A phenylalanine on one of the target's helices stood out in this site, because side chains from two binder helices converged on its ring. The target was carbon monoxide dehydrogenase from Alphaproteobacteria, possibly a single domain of it, and the binder was a three-helix minibinder of 92 residues. Nothing here was measured: every structure and every outcome was a prediction.

Target sequence: MEMQDRQIIAAPRLTVFEAILTPEMLKACIPGAEEVTGSPDEGFEAVVVQKVGPVKAKFKGAVTMEDVVPGSSLRLIGEGKGGAAGFAKGTAVITLADHPDGCELVYTVEAKIGGKIAQLGSRIIDGFAKKMADQFFERFKGELEGVAQS

Starting binder: SGALGFLAFLFYLMKIALLAIEVIKYLVKRKRKKGKKIKVEDVDDEDFKEVVIKRMQLHLEDPDGKNTDKSFKEISKVVDKILDKKLEEKNQ

Modelled complex:
């Protein structure tokens, strides 16, 4: 799976960069996240629990950060394991630049998905990934643009 | 958003698939308690895909999970239909 996108965020570049590294922002933008621990230097771990009726699922994921250029760019290496469902691993590169309307954010993602999940096929996985990214962007922008102007 | 979007994608994909599997397991167990001869392994790859797609749709309609009872009812209809079809095939 490969994905790239470009977004304009109505907030200063340094504000956007700091928010990316903030565990509280990560928790606010990932529904169901119960704990996000760690730091930019050591990497982050998250535990997500979701219940649907009598059924409950719990999974863990981890992200480490590399090639950090403060205020400008960073590389993320992430993985998630779901037991019988399979696994996902990937790398994201994020670049920030100043923009007249705030900050331009460009990202590229490469991910390897295996196990039972891979049987969904790339069209379904990519379609869902885009919708999830759009929902996440909406939340992230709402948090930054609302708070930054207060 | 790239970092946060990437994390959210990994976690959501795993969450959706895990929930689909756990719902299938739960409903298979319930039918087995009623004496039905059905196994989780009777759910083939196309059936699993259908359940996951439905779970994805339910998440997109309710991303914060505010209506979990409604979500369970709707996914149960899909899974029960699949299991009943497999039971009918075994009786033929």
């Amino acid at each position: 799976m490969e994905m790239q996108d470009r977004q304009i965020i109505a907030a200063p570049r340094l504000t956007v960069f700091e928010a990316i590294l903030t565990p509280e922002m990560l928790k606010a933008c990932i529904p169901g996240a119960e704990e996000v621990t760690g730091s930019p230097d050591e990497g982050f771990e998250a535990v997500v629990v979701q219940k649907v009726g009598p059924v409950k699922a719990k999974f863990k994921g981890a992200v480490t950060m590399e090639d950090v250029v403060p205020g400008s760019s960073l590389r993320l290496i992430g993985e998630g394991k779901g037991g019988a469902a399979g696994f996902a691993k990937g790398t994201a590169v994020i670049t920030l630049a100043d923009h007249p309307d705030g900050c331009e954010l460009v990202y590229t993602v490469e991910a390897k998905i295996g196990g039972k999940i891979a049987q969904l096929g790339s069209r379904i996985i990519d379609g869902f990934a885009k919708k999830m990214a759009d929902q996440f962007f909406e939340r992230f922008k709402g948090e930054l643009e609302g708070v930054a102007q207060s | 958003s790239g970092a946060l979007g990437f994390l959210a994608f990994l976690f959501y994909l795993m969450k959706i698939a895990l929930l689909a599997i756990e719902v299938i397991k739960y409903l298979v167990k319930r039918k087995r308690k009623k004496g039905k001869k059905i196994k989780v392994e009777d759910v083939d790859d196309e059936d699993f895909k259908e359940v996951v797609i439905k779970r994805m749709q339910l998440h997109l309609e309710d991303p914060d999970g505010k209506n979990t009872d409604k979500s369970f009812k709707e996914i149960s209809k899909v899974v029960d239909k699949i299991l009943d079809k497999k039971l009918e095939e075994k009786n033929q």

That phenylalanine was target F128. The binder's first helix lay between the target's strands and helices, along a largely nonpolar surface. Its second helix covered target L120, I124 and F128, and its third reached the turn at target G53 and P54. In what follows, edited positions are always the binder's, and the residues they touch are the target's.

The first variant was S1->F + G2->M + L4->V + L19->M. S1 had rested against F137 and F140, G2 had grazed L105 and Y107, L4 had met L26 and F140, and L19 had covered Q50, V52 and A57. For this variant, the predicted affinity held steady, and the start remained the running best. M19 spread further along the strands, but F1 kept only F140, V4 kept only L26, and M2 found no stable partner. Gains and losses may have cancelled.

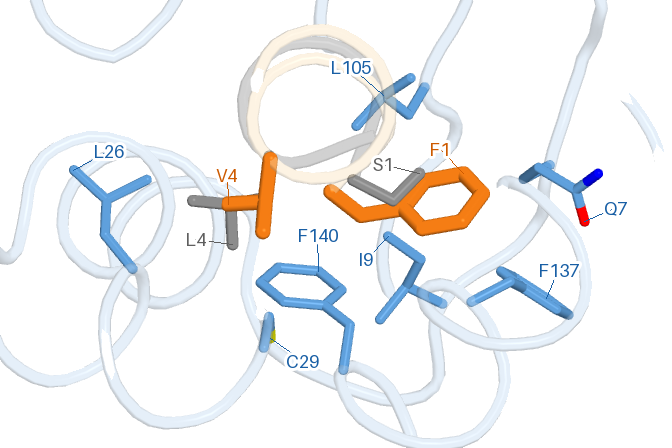
S1->F and L4->V near target L26, F137 and F140, with old side chains in gray, new ones in orange and target residues in blue. Only one of the repeated predictions is pictured each time, with dashes for its possible hydrogen bonds; the text goes by what most predictions agree on, which may be fewer bonds.

Y12->N replaced a first-helix tyrosine that had touched P31, F128 and M132. The binder with this edit was expected to bind more avidly than the running best, and it took over that role. N12 retained only M132, while binder F6 picked up target E110 and A111. Since the smaller residue did better while touching less, the tyrosine may have been too bulky for the helix to seat well.

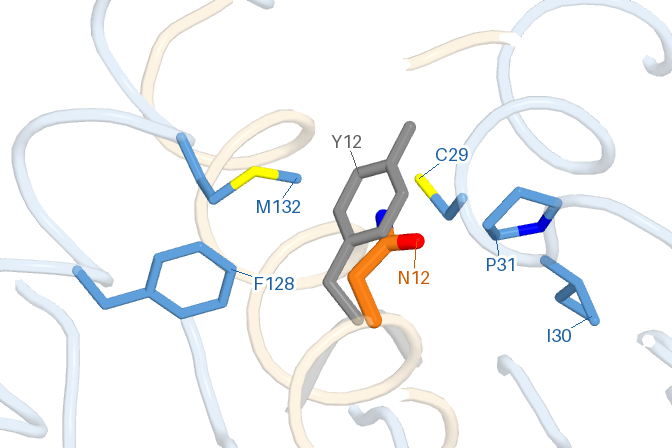
Y12->N among target P31, F128 and M132.

F11->I removed a ring that had lain against C29, I30, F59, G61, V63 and E79. Modelled binding by this variant resembled that of the running best, and the edit was not kept. I11 held F59 and G61 and reached A46 and V48, so a branched aliphatic side chain could apparently serve this nonpolar patch too.

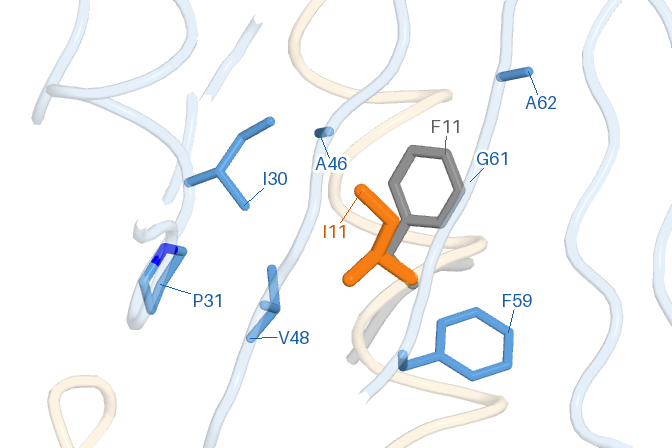
F11->I beside target A46, V48, F59 and G61.

Next came L7->Y + L13->E + K15->W + F72->M. L7 had contacted C29 and L76, L13 had met I117 and F128, K15 had leaned on Q50, and F72 had covered V52, G53 and P54. Swapping in these residues was predicted to leave an equally good binder, and none was retained. The pose shifted, with Y7 hydrogen-bonding to the backbone of G78 and G90 and W15 adding I30, V48 and F59. E13 added I125, and M72 kept the old partners. The new interactions may have been offset by placing a carboxylate among nonpolar residues.

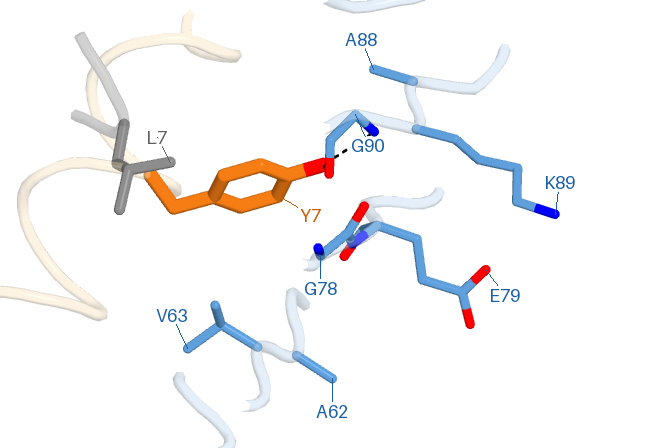
L7->Y with target V63, G78 and G90.

I21->E + H59->F changed a first-helix isoleucine that had sat on A84 and A85 and a second-helix histidine that had touched F128 and M132. The pair was computed to be a wash and was set aside. E21 hydrogen-bonded to the backbone of A85, perhaps making up for lost nonpolar contact, and the new phenylalanine simply inherited the histidine's neighbors.

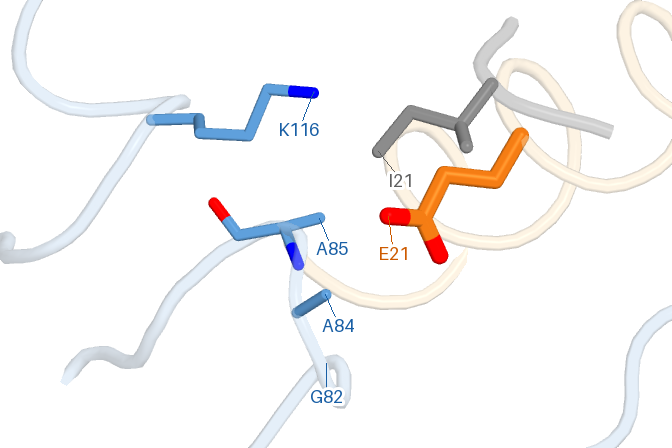
I21->E near target G82, A84, A85 and K116.

I21->E was then tried alone, again replacing the isoleucine at A84 and A85. The modelled complex was likely no tighter or looser than with the running best, so I21 stayed. This time the glutamate formed a salt bridge with K116, which suggested that a polar interaction was a fair trade at this position.

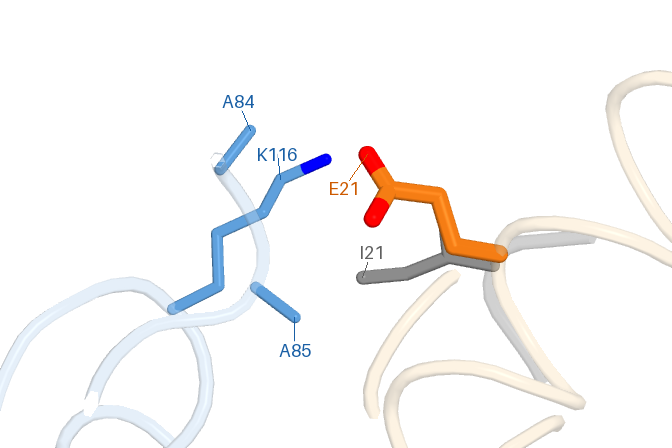
I21->E with target A84, A85 and K116.

I21->R + F72->V altered the same contact with A84 and A85, along with the third-helix ring over V52, G53 and P54. For this variant, the predicted affinity declined, and both edits were dropped. R21 still touched the alanines, whereas V72 reached only target V52. Uncovering the turn was a plausible cause, since the tolerated methionine had kept it covered. An arginine near target K116 could also have contributed, and the two edits were not separated.

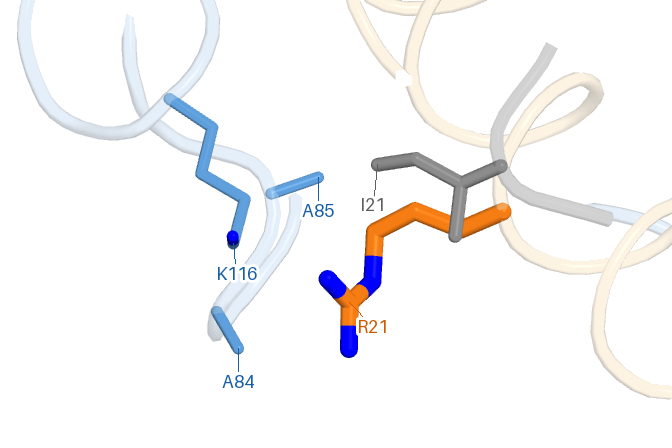
I21->R with target A84, A85 and K116.

T68->E changed a third-helix threonine that had only brushed K51, V52 and G53. The binder with this edit was expected to bind as avidly as the running best, which stayed in place. E68 also skimmed the surface, probably too loosely for its charge to matter.

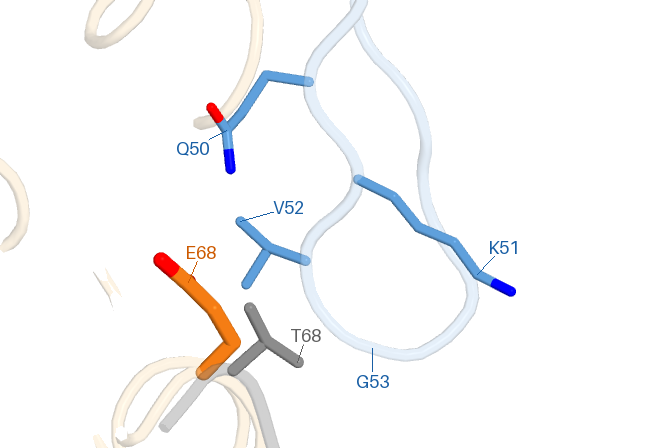
T68->E beside target Q50, K51, V52 and G53.

L4->M + F9->N + L10->G + F11->W reworked the first helix. L4 had nestled among M25, C29, L76, F136 and F140, and F9 among M1, I125, F128, A129 and M132. L10 had touched G90, and F11 the patch around F59 and G61. Computed binding by this variant resembled that of the running best, and it went no further. M4 touched only L26, N9 kept M1 and A129, and G10 hardly reached the target. W11, however, fitted broadly against the strands and hydrogen-bonded to the backbone of E79, which may have compensated.

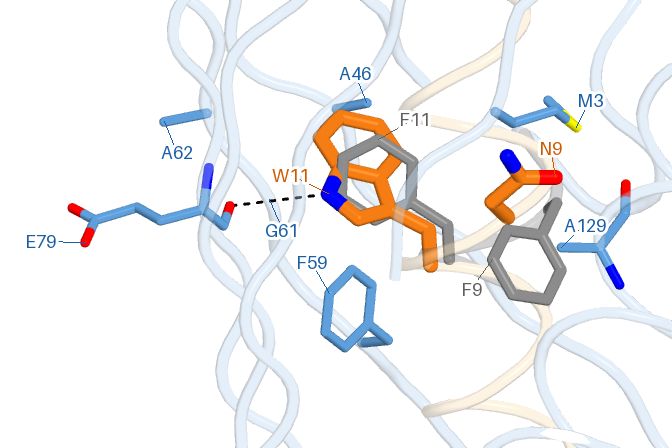
F11->W and F9->N with target A46, F59, G61, E79 and A129.

In T68->S + E88->K, both on the third helix, T68 had lightly touched K51, V52 and G53, and E88 had made no lasting contact. Swapping in the pair was predicted to leave binding just as good, and neither was adopted. S68 hydrogen-bonded to the backbone of G53, while K88 remained unengaged. A hydrogen bond at the rim competes with water, which could explain the lack of benefit.

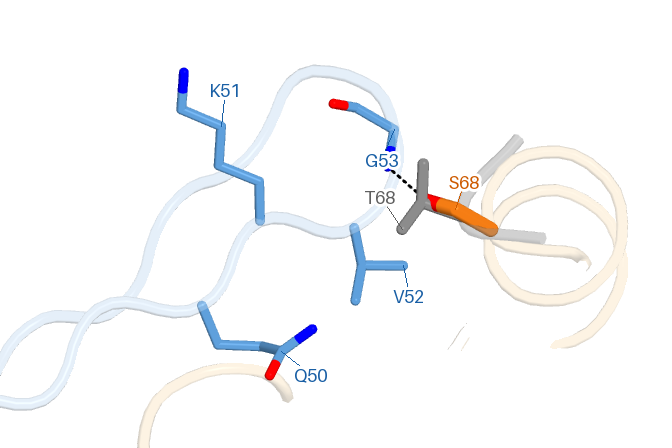
T68->S beside target K51, V52 and G53.

H59->F, now alone, replaced the histidine lying against F128 and M132. By prediction it was a wash, and the histidine was kept. The phenylalanine touched the same residues, so either ring seemed adequate.

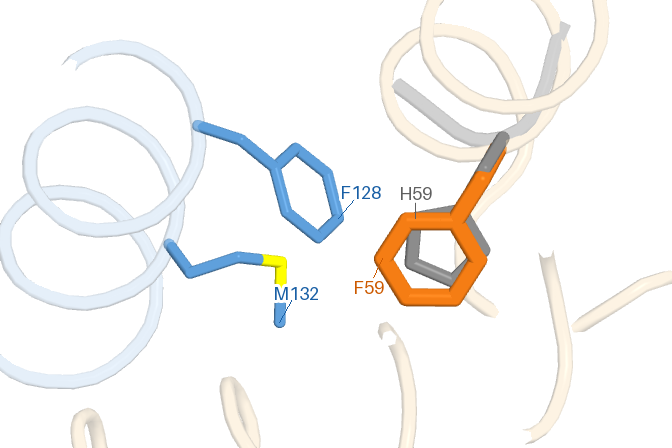
H59->F against target F128 and M132.

L13->I + D45->L + R55->L + L60->M fell mostly on the second helix. L13 had contacted I117 and F128, and L60 had contacted F128 and K131. D45 had only grazed K116 and Q119, as R55 had grazed target V52. The modelled complex was likely far tighter than with the running best, and all four edits were carried forward. L45 settled against Q119, M60 lay on K131 and M132, I13 kept F128, and L55 remained marginal. Replacing charges at the edge of the interface with leucines may have lowered the cost of shedding water, but these modest contact changes did not account for so large a gain.

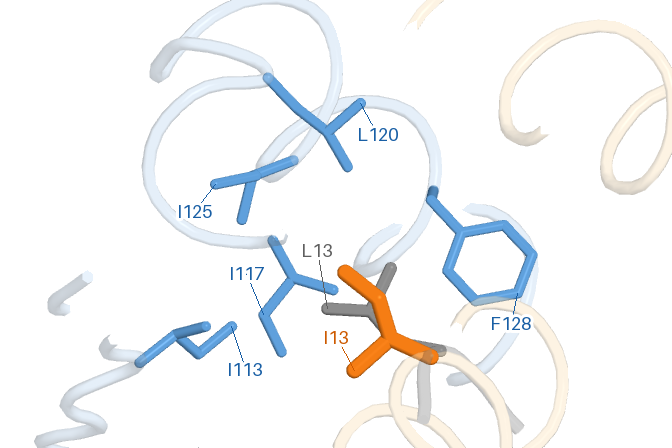
L13->I among target I113, I117, I125 and F128.

I13->L reversed one of those edits, at an isoleucine that had touched F128. For this variant, the computed affinity held steady, so I13 remained. The leucine reached I113 and I117 as well as F128, to no evident advantage. The preceding gain therefore probably did not depend on isoleucine here.

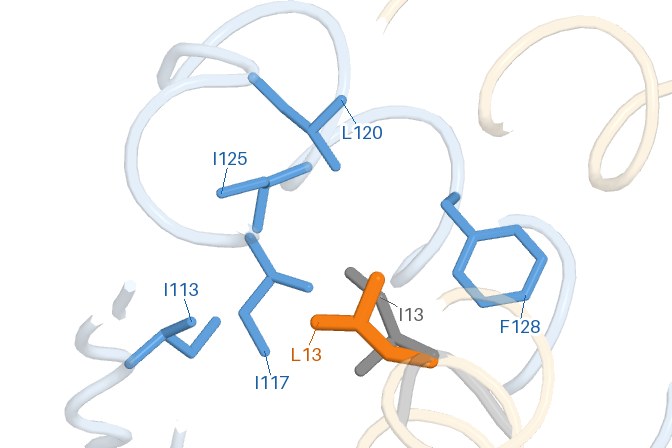
I13->L among target I113, I117, I125 and F128.

The next variant was A3->L + F9->D + A17->Y + K49->R. A3 had touched I94 and Y107, and A17 had touched I117. F9 had been surrounded by M1, I113, I125, F128, A129 and M132, while K49 had lain along Q119 and L120, hydrogen-bonded to the Q119 backbone. This binder was expected to bind far less avidly than the running best and was discarded. D9 hydrogen-bonded to the backbone of A133 but kept only M132 of the ring's partners. L3 and Y17 touched more than the alanines had, and R49 preserved the hydrogen bond. A charge in that nonpolar pocket was the likeliest culprit, given that neutral asparagine had been tolerated in another combination, though crowding at positions 3 or 17 was also possible.

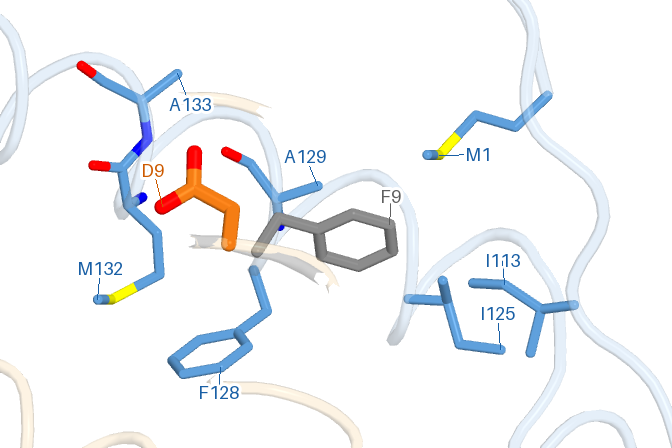
F9->D with target I113, I125, F128, M132 and A133.

In S1->R + A8->M + F11->Y + K49->I, S1 had skimmed Q7 and A133, and A8 had faced I30 and F136. F11 had filled the patch formed by I30, A46, V48, F59, G61 and V63, and K49 had engaged Q119 and L120. Predicted binding by this variant trailed that of the running best, and it was dropped. R1 rested on A133, and M8 lost F136. Y11 gained a hydrogen bond to the A62 backbone but gave up I30, A46 and V48, and I49 kept its neighbors without the hydrogen bond. Any of these losses could have contributed.

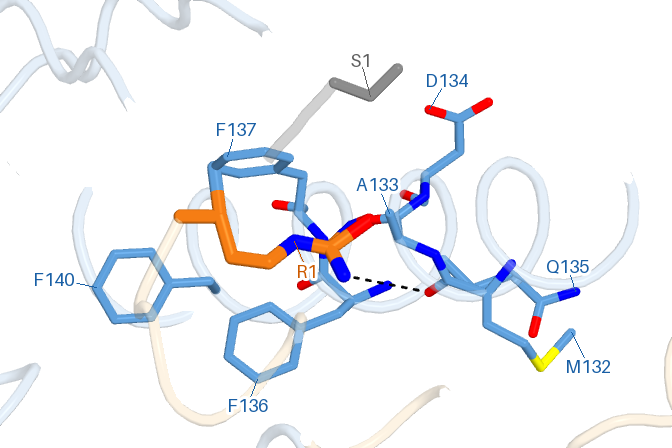
S1->R near target A133, F136 and F140, with the old binder laid onto the new pose.

L18->N replaced a first-helix leucine lying on target F59 and G82. Swapping in asparagine was predicted to leave an equally good binder, and L18 was retained. N18 hydrogen-bonded to the backbone of K58, apparently an even exchange for the nonpolar contact.

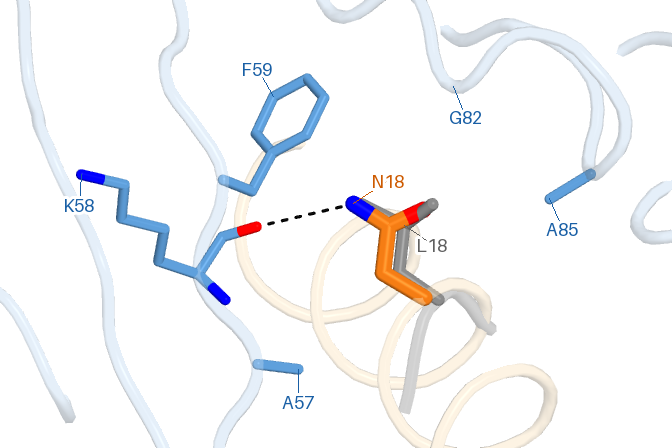
L18->N near target K58, F59 and G82.

In K15->A + M60->L, the lysine had run along V48, V49 and Q50 and hydrogen-bonded to Q50, while the methionine had touched K131 and M132. The pair was computed to be an improvement and became the running best. A15 still touched Q50, which now hydrogen-bonded to binder N12, and L60 returned to F128 and K131. Trimming the lysine may have freed Q50 for the asparagine and removed a partly buried charge, although neither edit was tested alone.

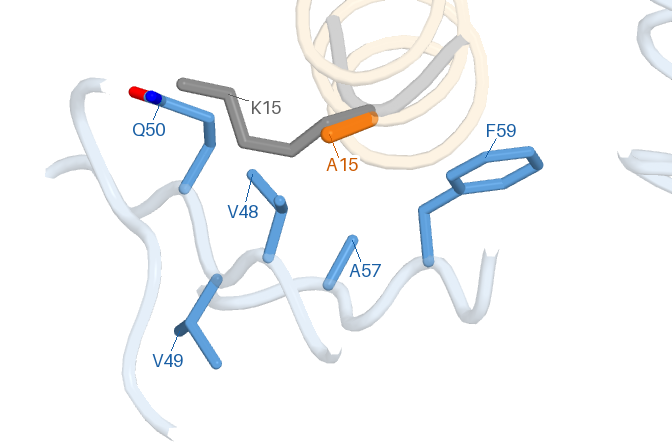
K15->A beside target V48, V49 and Q50.

That variant was the best overall, and it was predicted to bind far better than the start, with a confidently modelled interface. It carried Y12->N + L13->I + K15->A + D45->L + R55->L, position 60 having returned to leucine.

Final binder: SGALGFLAFLFNIMAIALLAIEVIKYLVKRKRKKGKKIKVEDVDLEDFKEVVIKLMQLHLEDPDGKNTDKSFKEISKVVDKILDKKLEEKNQ

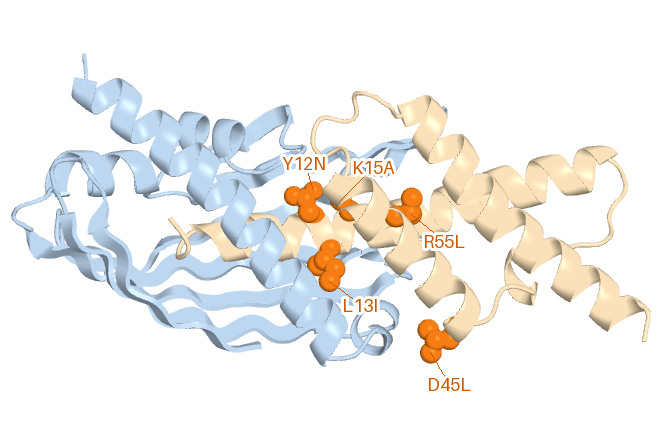
The whole final complex, with the target in pale blue, the binder in pale orange and side chains that differ from the start as orange spheres.

The predictions favored a largely nonpolar first helix as the core of the interface. Binder L4 sat against target F136 and F140, binder F6, F11, M14 and L19 lay along the strands, and binder F9, I13 and I16 gathered around target F128. Isoleucine also served at binder position 11, as did leucine at 13. Bulk was not always preferred: asparagine beat tyrosine at 12, and the best design paired it with alanine at 15, both beside target Q50.

On the second helix, the favored design had leucines instead of charges at 45 and 55, although their separate contributions were unresolved. It also kept binder K49 bonded to the backbone of target Q119, and binder M56 and L60 against target F128. Binder position 72 appeared to need a nonpolar side chain long enough to cover target G53 and P54, whereas positions 18, 21 and 68 accepted new polar interactions without gain. The changes to avoid, each inferred from a combined variant, were chiefly an acid at 9, then a short side chain at 72 or arginine at 21, and possibly bulky replacements for the alanines at 3, 8 and 17.